Researcher: The target is the bacteriophage T5 Orf172 DNA-binding domain-containing protein from Alphaproteobacteria.

Target sequence: MATVYVLTNPAFENYVKIGRTTNLVQRLRQLDNTSVPLPFRCVYAVEVEDEAEVEKLVHQAFADHRTRTTREFFEIDPQRVIAALKLTRGLDVTPKGDIAEDEEGIKALEKATRRPRKTFKLTDAGLKIGDIINYSNNEKITAQVVSEKKILFESEETSLSKSALKLLHRDGYTWLCCTNSLVSGIHVVNPAW

Starting minibinder sequence: GSDDEDDMTVAFLGPDGTVREYSRSEIVALIQQKGIDDLTPIEKLAFAFLFGSDRTPEELQELFPNISRREIIFMLMMIHEFQEMLDEEQ

The two are predicted to dock like this:
């Protein structure tokens, strides 16, 4: 019994690596080496009796999507490969979380797969330079908008996030963690509007 | 998919040394019970982190039609900046 796997990598958009291994965790760590800028993400893995034959047949089935005959990379939607591998009816052994050489690699992969974000400005929330904003639970704590992204808070030009963090620390709170992504932390007070 | 979005939690250490943990389902229930305006500052922060890290303003307005676009934009600004600060602290 060994594993046939399907990998993606944000650095190689539109490519799928299809391979086999007897030790999936070790293989994923080995693939996170100095030749790649990001770890691979295992999107599907199945235990089968003849992994060499399964891999061979899947490579043949998608051969017209293979970029180089000497490489195991295919320019194809990973869902098509996953569907083909499900025909084996083998045991699904897809890892529940990302596996990389180190924690820095896992964080880099999470950042790279995060959806592109629109950059927001204070004007997008309907504020203009000179406007006064209040901390939600204490109208005596104020800040003044001084640019599209900055406020004057307690005589210091700063951001919403940094000022909110100061206020949260004043209240004695510390951000500890988030499950499925451990984040040790600093806390942000919602500026409430 | 993964169940991590439904199981996601965030935890805070309070000034008395107690840990307060919130899940996505708990925050939804709190919003349904008392509305966004009556959430405590910590509850609002938990909401922002649990829902603001991976969603657009339009998606959040669909999930929570009673939250103003202004509040959503402030939440997204703060959470996006905070996550960038965390990404840089490695």
């Amino acid at each position: 019994m060994a594993t046939v796997y399907v990998l993606t990598n944000p650095a190689f958009e539109n490519y799928v690596k299809i391979g086999r291994t007897t030790n999936l965790v070790q293989r994923l760590r080995q693939l996170d080496n100095t030749s790649v800028p990001l770890p691979f993400r295992c999107v599907y893995a199945v235990e089968v009796e003849d992994e060499a034959e399964v891999e061979k047949l899947v490579h043949q089935a998608f051969a017209d999507h293979r970029t180089r005959t000497t490489r195991e990379f295919f320019e194809i939607d990973p869902q098509r490969v996953i569907a083909a591998l499900k025909l084996t009816r083998g045991l699904d052994v897809t890892p529940k979380g990302d596996i990389a050489e180190d924690e820095e690699g896992i964080k880099a992969l999470e950042k790279a797969t995060r959806r592109p974000r629109k950059t927001f400005k204070l004007t997008d929330a309907g504020l203009k330079i000179g406007d006064i904003i209040n901390y939600s639970n204490n109208e005596k704590i104020t800040a003044q908008v001084v640019s599209e992204k900055k406020i004057l808070f307690e005589s210091e030009e700063t951001s919403l996030s940094k000022s909110a963090l100061k206020l949260l620390h004043r209240d004695g709170y510390t951000w500890l963690c988030c499950t499925n992504s451990l984040v040790s932390g600093i806390h942000v007070v919602n500026p409430a509007w | 998919g993964s169940d991590d979005e439904d199981d996601m939690t965030v935890a805070f250490l309070g000034p008395d040394g107690t840990v307060r943990e919130y899940s996505r389902s708990e925050i939804v229930a709190l919003i349904q019970q008392k509305g966004i305006d009556d959430l405590t500052p910590i509850e609002k922060l938990a909401f922002a982190f649990l829902f603001g890290s991976d969603r657009t303003p339009e998606e959040l307005q669909e999930l929570f039609p009673n939250i103003s676009r202004r509040e959503i934009i402030f939440m997204l600004m703060m959470i996006h900046e905070f996550q960038e600060m965390l990404d840089e602290e490695q």

Modeller: All structures and binding effects discussed here are computed, and none has been measured.

Researcher: What does A11P, in the binder's first strand, do?

Modeller: Predicted affinity increases. The starting design has no reliable pose, whereas P11 lies against target L176 and forms a backbone hydrogen bond with it. Proline has no amide hydrogen, so that bond must use its carbonyl, and its ring may help by offering more nonpolar surface than alanine. This becomes the working design.

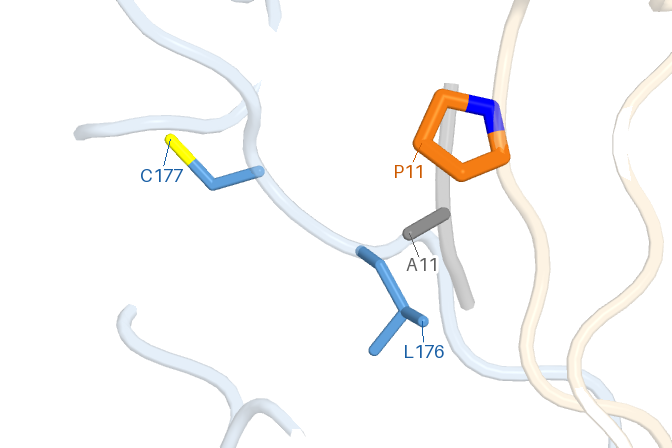
A11P beside target L176 and C177, with the old side chain in gray, the new one in orange and target residues in blue. Dashes in these pictures mark polar contacts in a single prediction; a bond that most other predictions lack is treated as absent in the text.

Researcher: What about I42V in helix 2 together with E59D in helix 3?

Modeller: The pair ranks lower and is dropped. In the working design, I42 rests on target Y173 and E59 forms a salt bridge with target R115, but the variant has no dependable pose. Each edit keeps the chemistry while removing a carbon, so lost reach is plausible, though neither can be singled out.

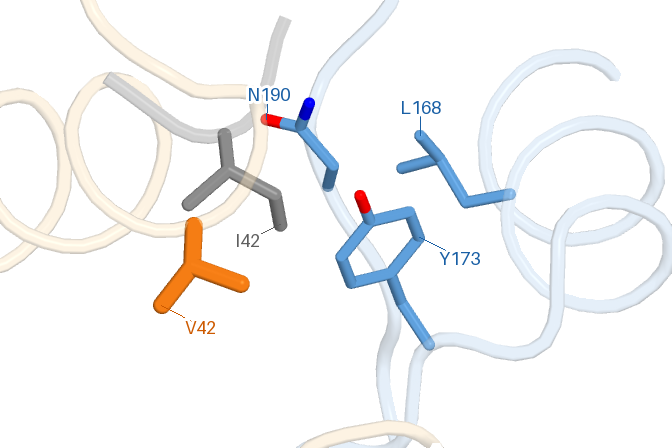
I42V with target L168, Y173 and N190.

Researcher: And F74Y, in helix 4?

Modeller: The modelled interaction gets weaker, so F74 stays. Its ring sits against target A125, L127 and L160, while the tyrosine variant cannot be placed with confidence. That nonpolar patch probably has little room, or no partner, for an added hydroxyl.

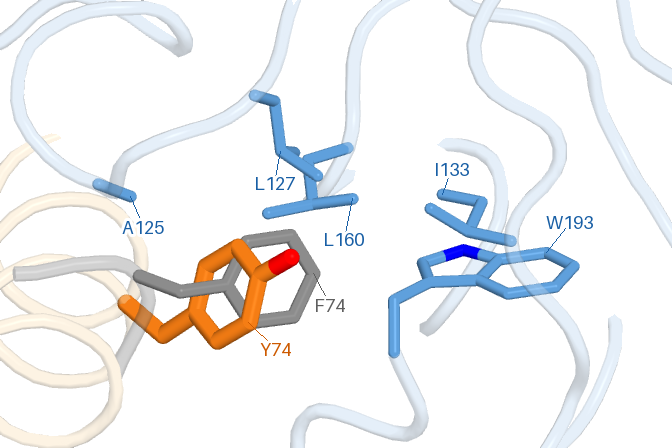
F74Y with target A125, L127, I133, L160 and W193.

Researcher: How do E81N and E89D, both in helix 4, fare?

Modeller: That design is far less likely to bind, by the model, and is set aside. E81 hydrogen-bonds to target S161, including its backbone, whereas E89 has no consistent partner. After the edits the pose is uncertain. The shorter, uncharged residue at 81 is the likelier cause, but this pair cannot establish that.

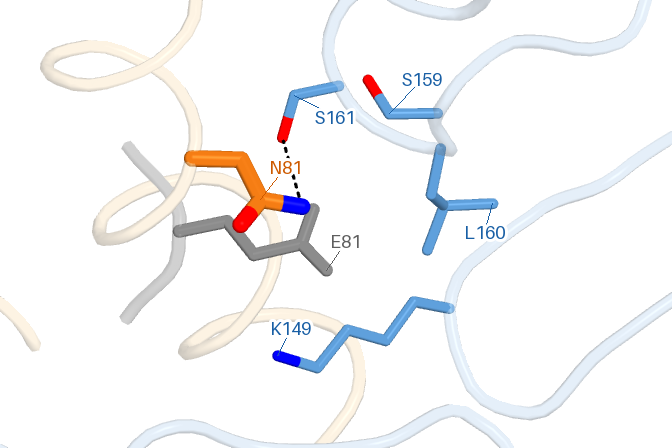
E81N with target K149, S159, L160 and S161.

Researcher: Does L13V, in the first strand, change anything?

Modeller: Predicted affinity is essentially unchanged. Like leucine, valine makes a backbone hydrogen bond with target T174 and touches target L176, so either side chain seems adequate. The pose moves and trades contacts elsewhere: binder K44 gains a hydrogen bond to target S136, for instance, while binder M85 leaves target K162. The working design keeps L13.

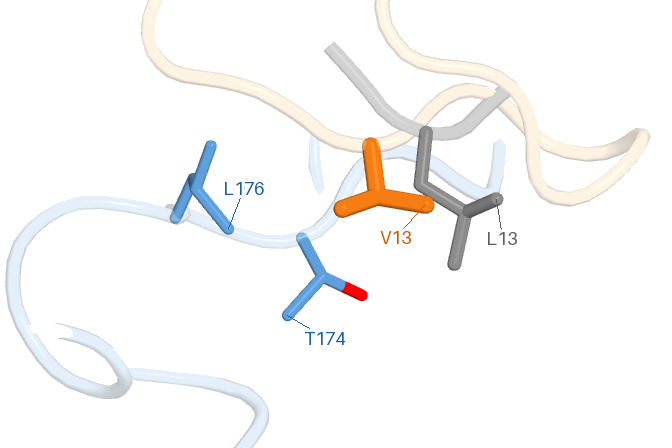
L13V with target T174 and L176.

Researcher: What happens with E81W alone?

Modeller: The modelled interaction gets much weaker, and the edit is discarded. Glutamate hydrogen-bonds to target S161, and with tryptophan no credible pose emerges. A bulky indole cannot accept hydrogen bonds as a carboxylate does, which may explain the loss.

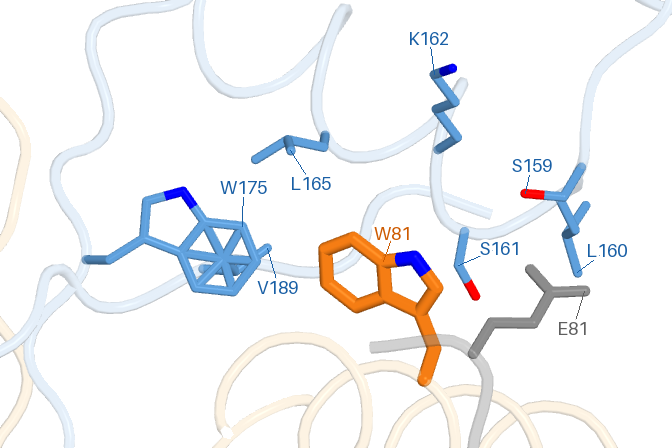
E81W with target S159, L160, S161, K162, L165, W175 and V189.

Researcher: And R70W, also in helix 4?

Modeller: It ranks lower, so arginine remains. R70 lies along target A125 and G126, while the tryptophan design has no settled pose. A flexible side chain may follow this stretch of the target better than a rigid ring.

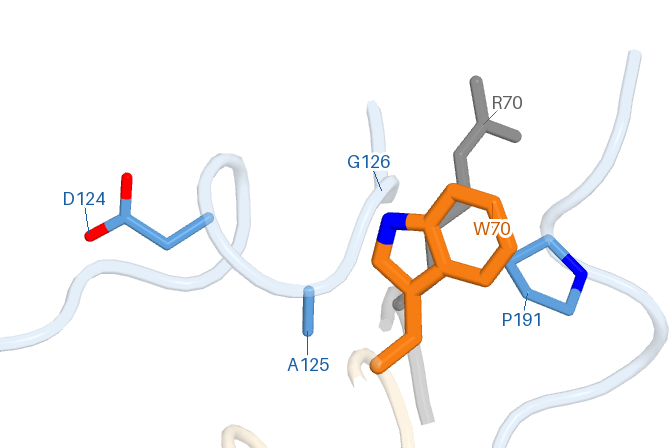
R70W with target D124, A125, G126 and P191.

Researcher: What does E81I give?

Modeller: A large decrease in predicted affinity, and it is not kept. Isoleucine's side chain cannot replace glutamate's hydrogen bonds to target S161, and the binder's placement becomes unreliable. Since it is much smaller than tryptophan, bulk alone seems unlikely to be the problem at this position.

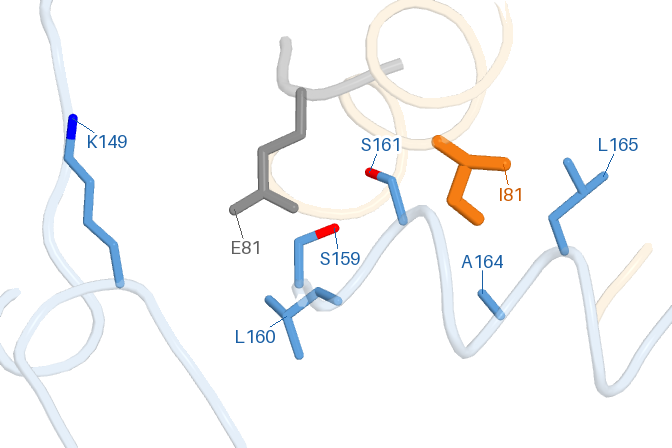
E81I, with the variant laid onto the earlier design's pose, beside target K149, S159, L160, S161, A164 and L165.

Researcher: How about P57M in helix 3 combined with E81S?

Modeller: Together they rank far lower, and both are left behind. Beforehand, P57 touches target F120 and E81 bonds to target S161; afterwards there is no trustworthy pose. Serine is polar but may be too short to stand in for glutamate. The effect of P57M cannot be separated out.

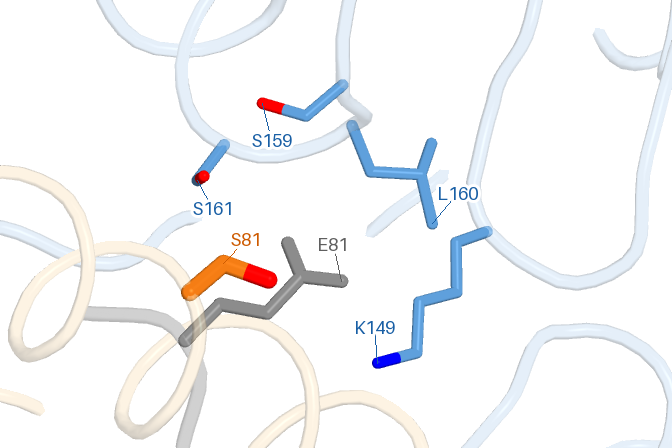
E81S with target K149, S159, L160 and S161.

Researcher: What about Q83E, in helix 4?

Modeller: The binder is more likely to bind, by the model. Q83 hydrogen-bonds to target R117 and lies against it, while E83 forms a salt bridge with that arginine, and the pose shifts. Glutamate is nearly the same shape as glutamine, so the gain probably comes from complementary charge. Q83E joins A11P in the working design.

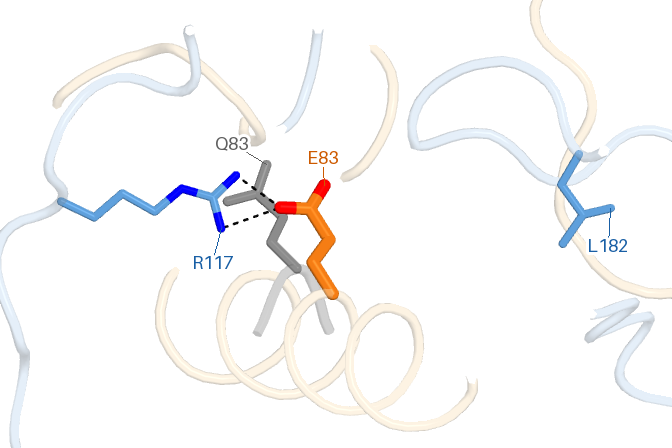
Q83E with target R117 and L182.

Researcher: And K44L, in helix 2?

Modeller: Predicted affinity decreases sharply, so lysine is retained. K44 only grazes target S136, yet the leucine variant has no reliable pose. So faint a contact does not explain a loss this large.

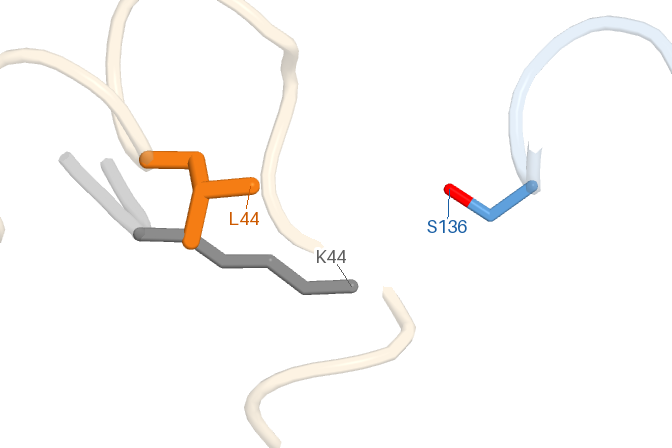
K44L with target S136.

Researcher: How does L76Y, in helix 4, compare?

Modeller: It ranks lower and is not carried forward. L76 rests on target F120. Tyrosine keeps that contact and reaches target R117 too, while the pose shifts and binder F74 meets target L122. The contacts do not account for the decline, and they show that touching more of the target need not improve a prediction.

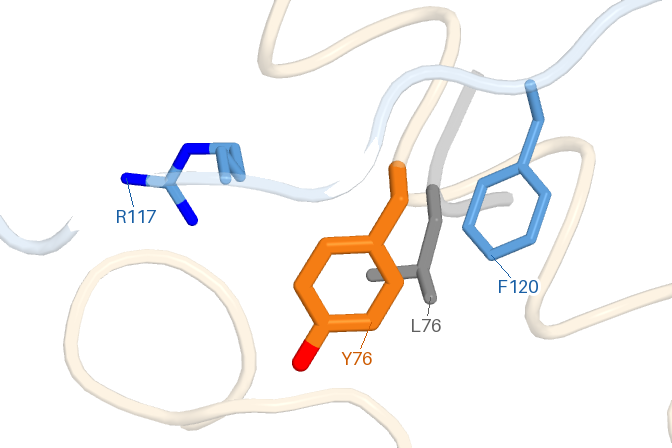
L76Y with target R117 and F120.

Researcher: What do F82I and E89Q do together in that helix?

Modeller: They make the modelled interaction weaker, and neither is adopted. F82 lies against target S161 and W175, with a backbone hydrogen bond to S161, whereas I82 keeps only the W175 contact. E89, which touches W175 in the current working design, has no lasting partner as glutamine. The pose also moves. Reduced coverage of this surface may be responsible, but either edit could contribute.

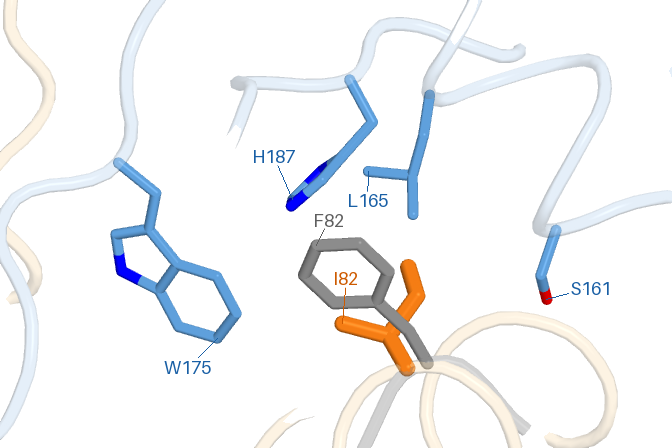
F82I with target S161, L165, W175 and H187.

Researcher: And D54G, in the loop before helix 3?

Modeller: By the model, that design is less likely to bind, so D54 stays. It has a backbone hydrogen bond with target R115, and with glycine the pose is uncertain. Glycine may loosen the loop, and it also removes a negative charge near an arginine-rich part of the target.

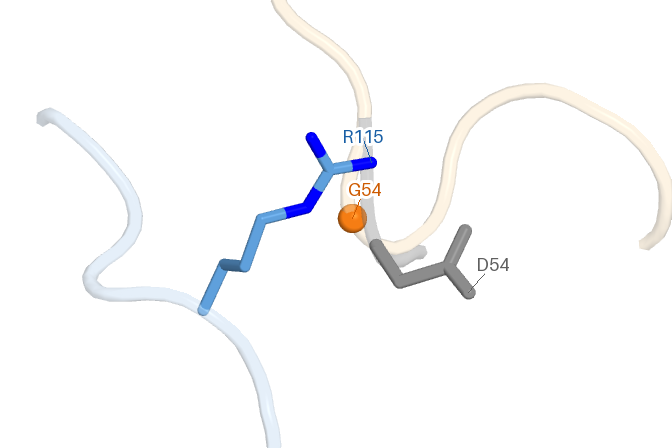
D54G with target R115.

Researcher: What is the result of E81T?

Modeller: It ranks much lower, and glutamate is kept. In the working design, E81 hydrogen-bonds to target S159 and S161, including the S161 backbone, and sits against S161. Threonine leaves no convincing pose. Bulky, nonpolar and small polar replacements all fare badly, suggesting that this site needs the carboxylate's reach and ability to accept hydrogen bonds.

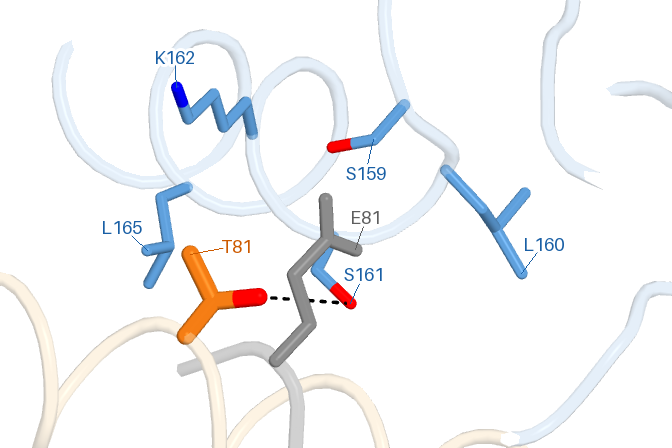
E81T with target S159, L160, S161, K162 and L165.

Researcher: What about L45F, in helix 2?

Modeller: The modelled interaction gets stronger. Leucine only brushes target L168, but phenylalanine nestles against target L165, L168 and W175, apparently filling nonpolar space that was left open. Helix 4 adjusts as well: binder F74 gains target I133 and binder M78 gains target A164, while M78 and F82 each give up a contact with target S161. L45F enters the working design.

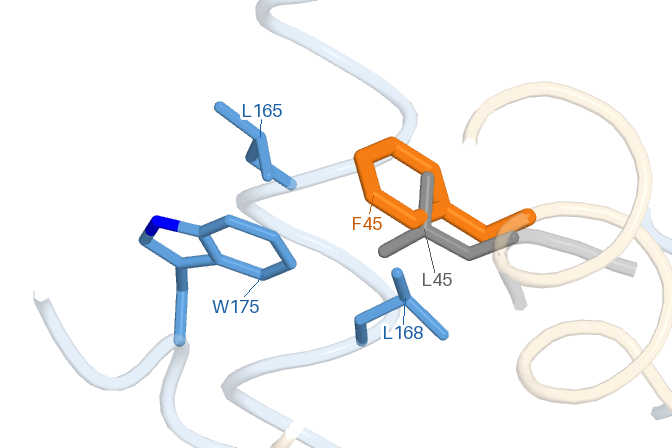
L45F with target L165, L168 and W175.

Researcher: And F12T, in the first strand?

Modeller: Predicted affinity decreases, so F12 remains. Its ring lies against target Y173 and W175, while threonine reaches only W175. Other contacts rearrange, with binder L13 losing target L176 and binder P11 gaining target C177. A small polar side chain probably covers these aromatic residues less well.

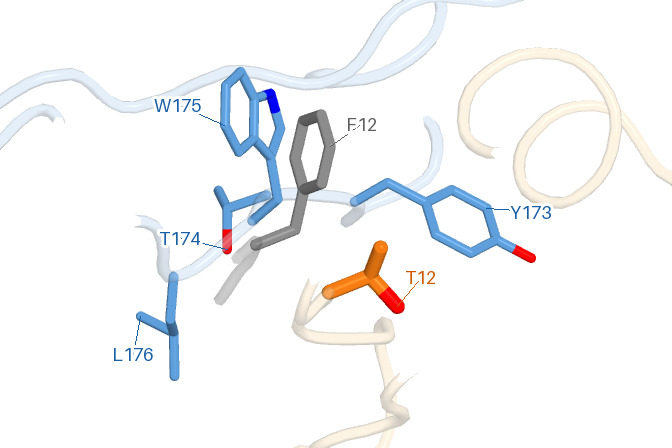
F12T with target Y173, T174, W175 and L176.

Researcher: How does P11F in the first strand fare alongside F74I in helix 4?

Modeller: The design ranks higher, and both edits are kept. P11 has a backbone hydrogen bond with target L176 and touches L176 and C178. F11 pairs its backbone with target L176 and C177, and its contacts now cover L176, C177, T179 and H187. Binder T9 also gains a backbone bond to target T179. Replacing proline restores an amide hydrogen, which may help extend the strand pairing.

Meanwhile, I74 keeps phenylalanine's contacts with target L127 and L160 but loses A125 and I133. Elsewhere, binder F45 gains target A164 and binder F49 gains target C178, while binder P41 leaves target Y135 and N137. Neither edit appears alone, so the credit belongs to the pair.

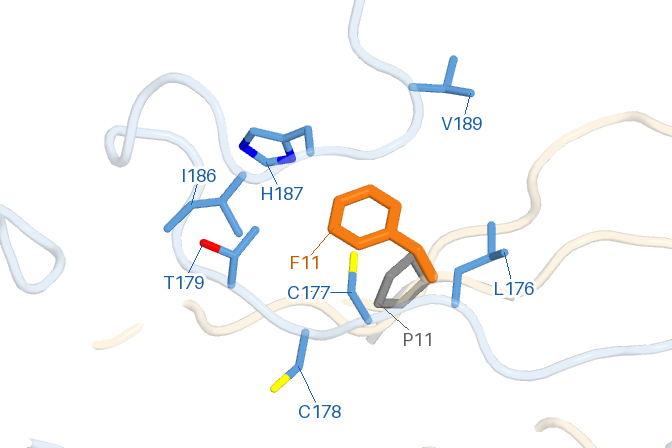
P11F with target L176, C177, C178, T179, I186, H187 and V189.

Researcher: Which design is best overall?

Modeller: That last one, which differs from the start by A11F, L45F, F74I and Q83E. It ranks far higher than the start and has a confidently predicted interface.

Final sequence: GSDDEDDMTVFFLGPDGTVREYSRSEIVALIQQKGIDDLTPIEKFAFAFLFGSDRTPEELQELFPNISRREIIIMLMMIHEFEEMLDEEQ

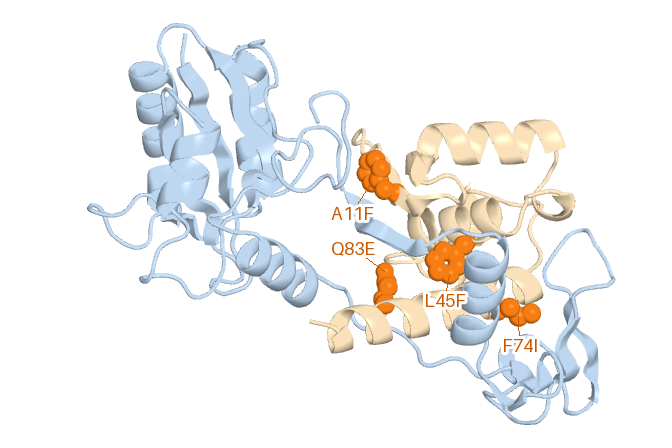
The whole final complex, with the target in pale blue, the binder in pale orange and side chains that differ from the start as orange spheres.

Researcher: So what does this target want from a binder?

Modeller: The predictions favor a binder strand that pairs with the target backbone from T174 to T179, through binder positions 9, 11 and 13. The best design has phenylalanine at 11 and 12, and leucine or valine serves at 13.

They also favor nonpolar side chains over the neighboring surface. Phenylalanine at binder 45 covers target L165, L168 and W175, with binder F82 alongside. Binder I74 and M77 meet target L160, and binder L76 meets target F120.

Among polar positions, binder 81 favors glutamate facing target S159 and S161. Acidic residues also suit the target's basic loop, where binder E83 pairs with R117, E59 with R115 and D87 with R114, although only the edit at 83 directly tests adding a charge.

The predictions argue most strongly against replacing binder E81 or putting leucine at 44. They also disfavor tyrosine at 74 or 76, tryptophan at 70, threonine at 12 and glycine at 54.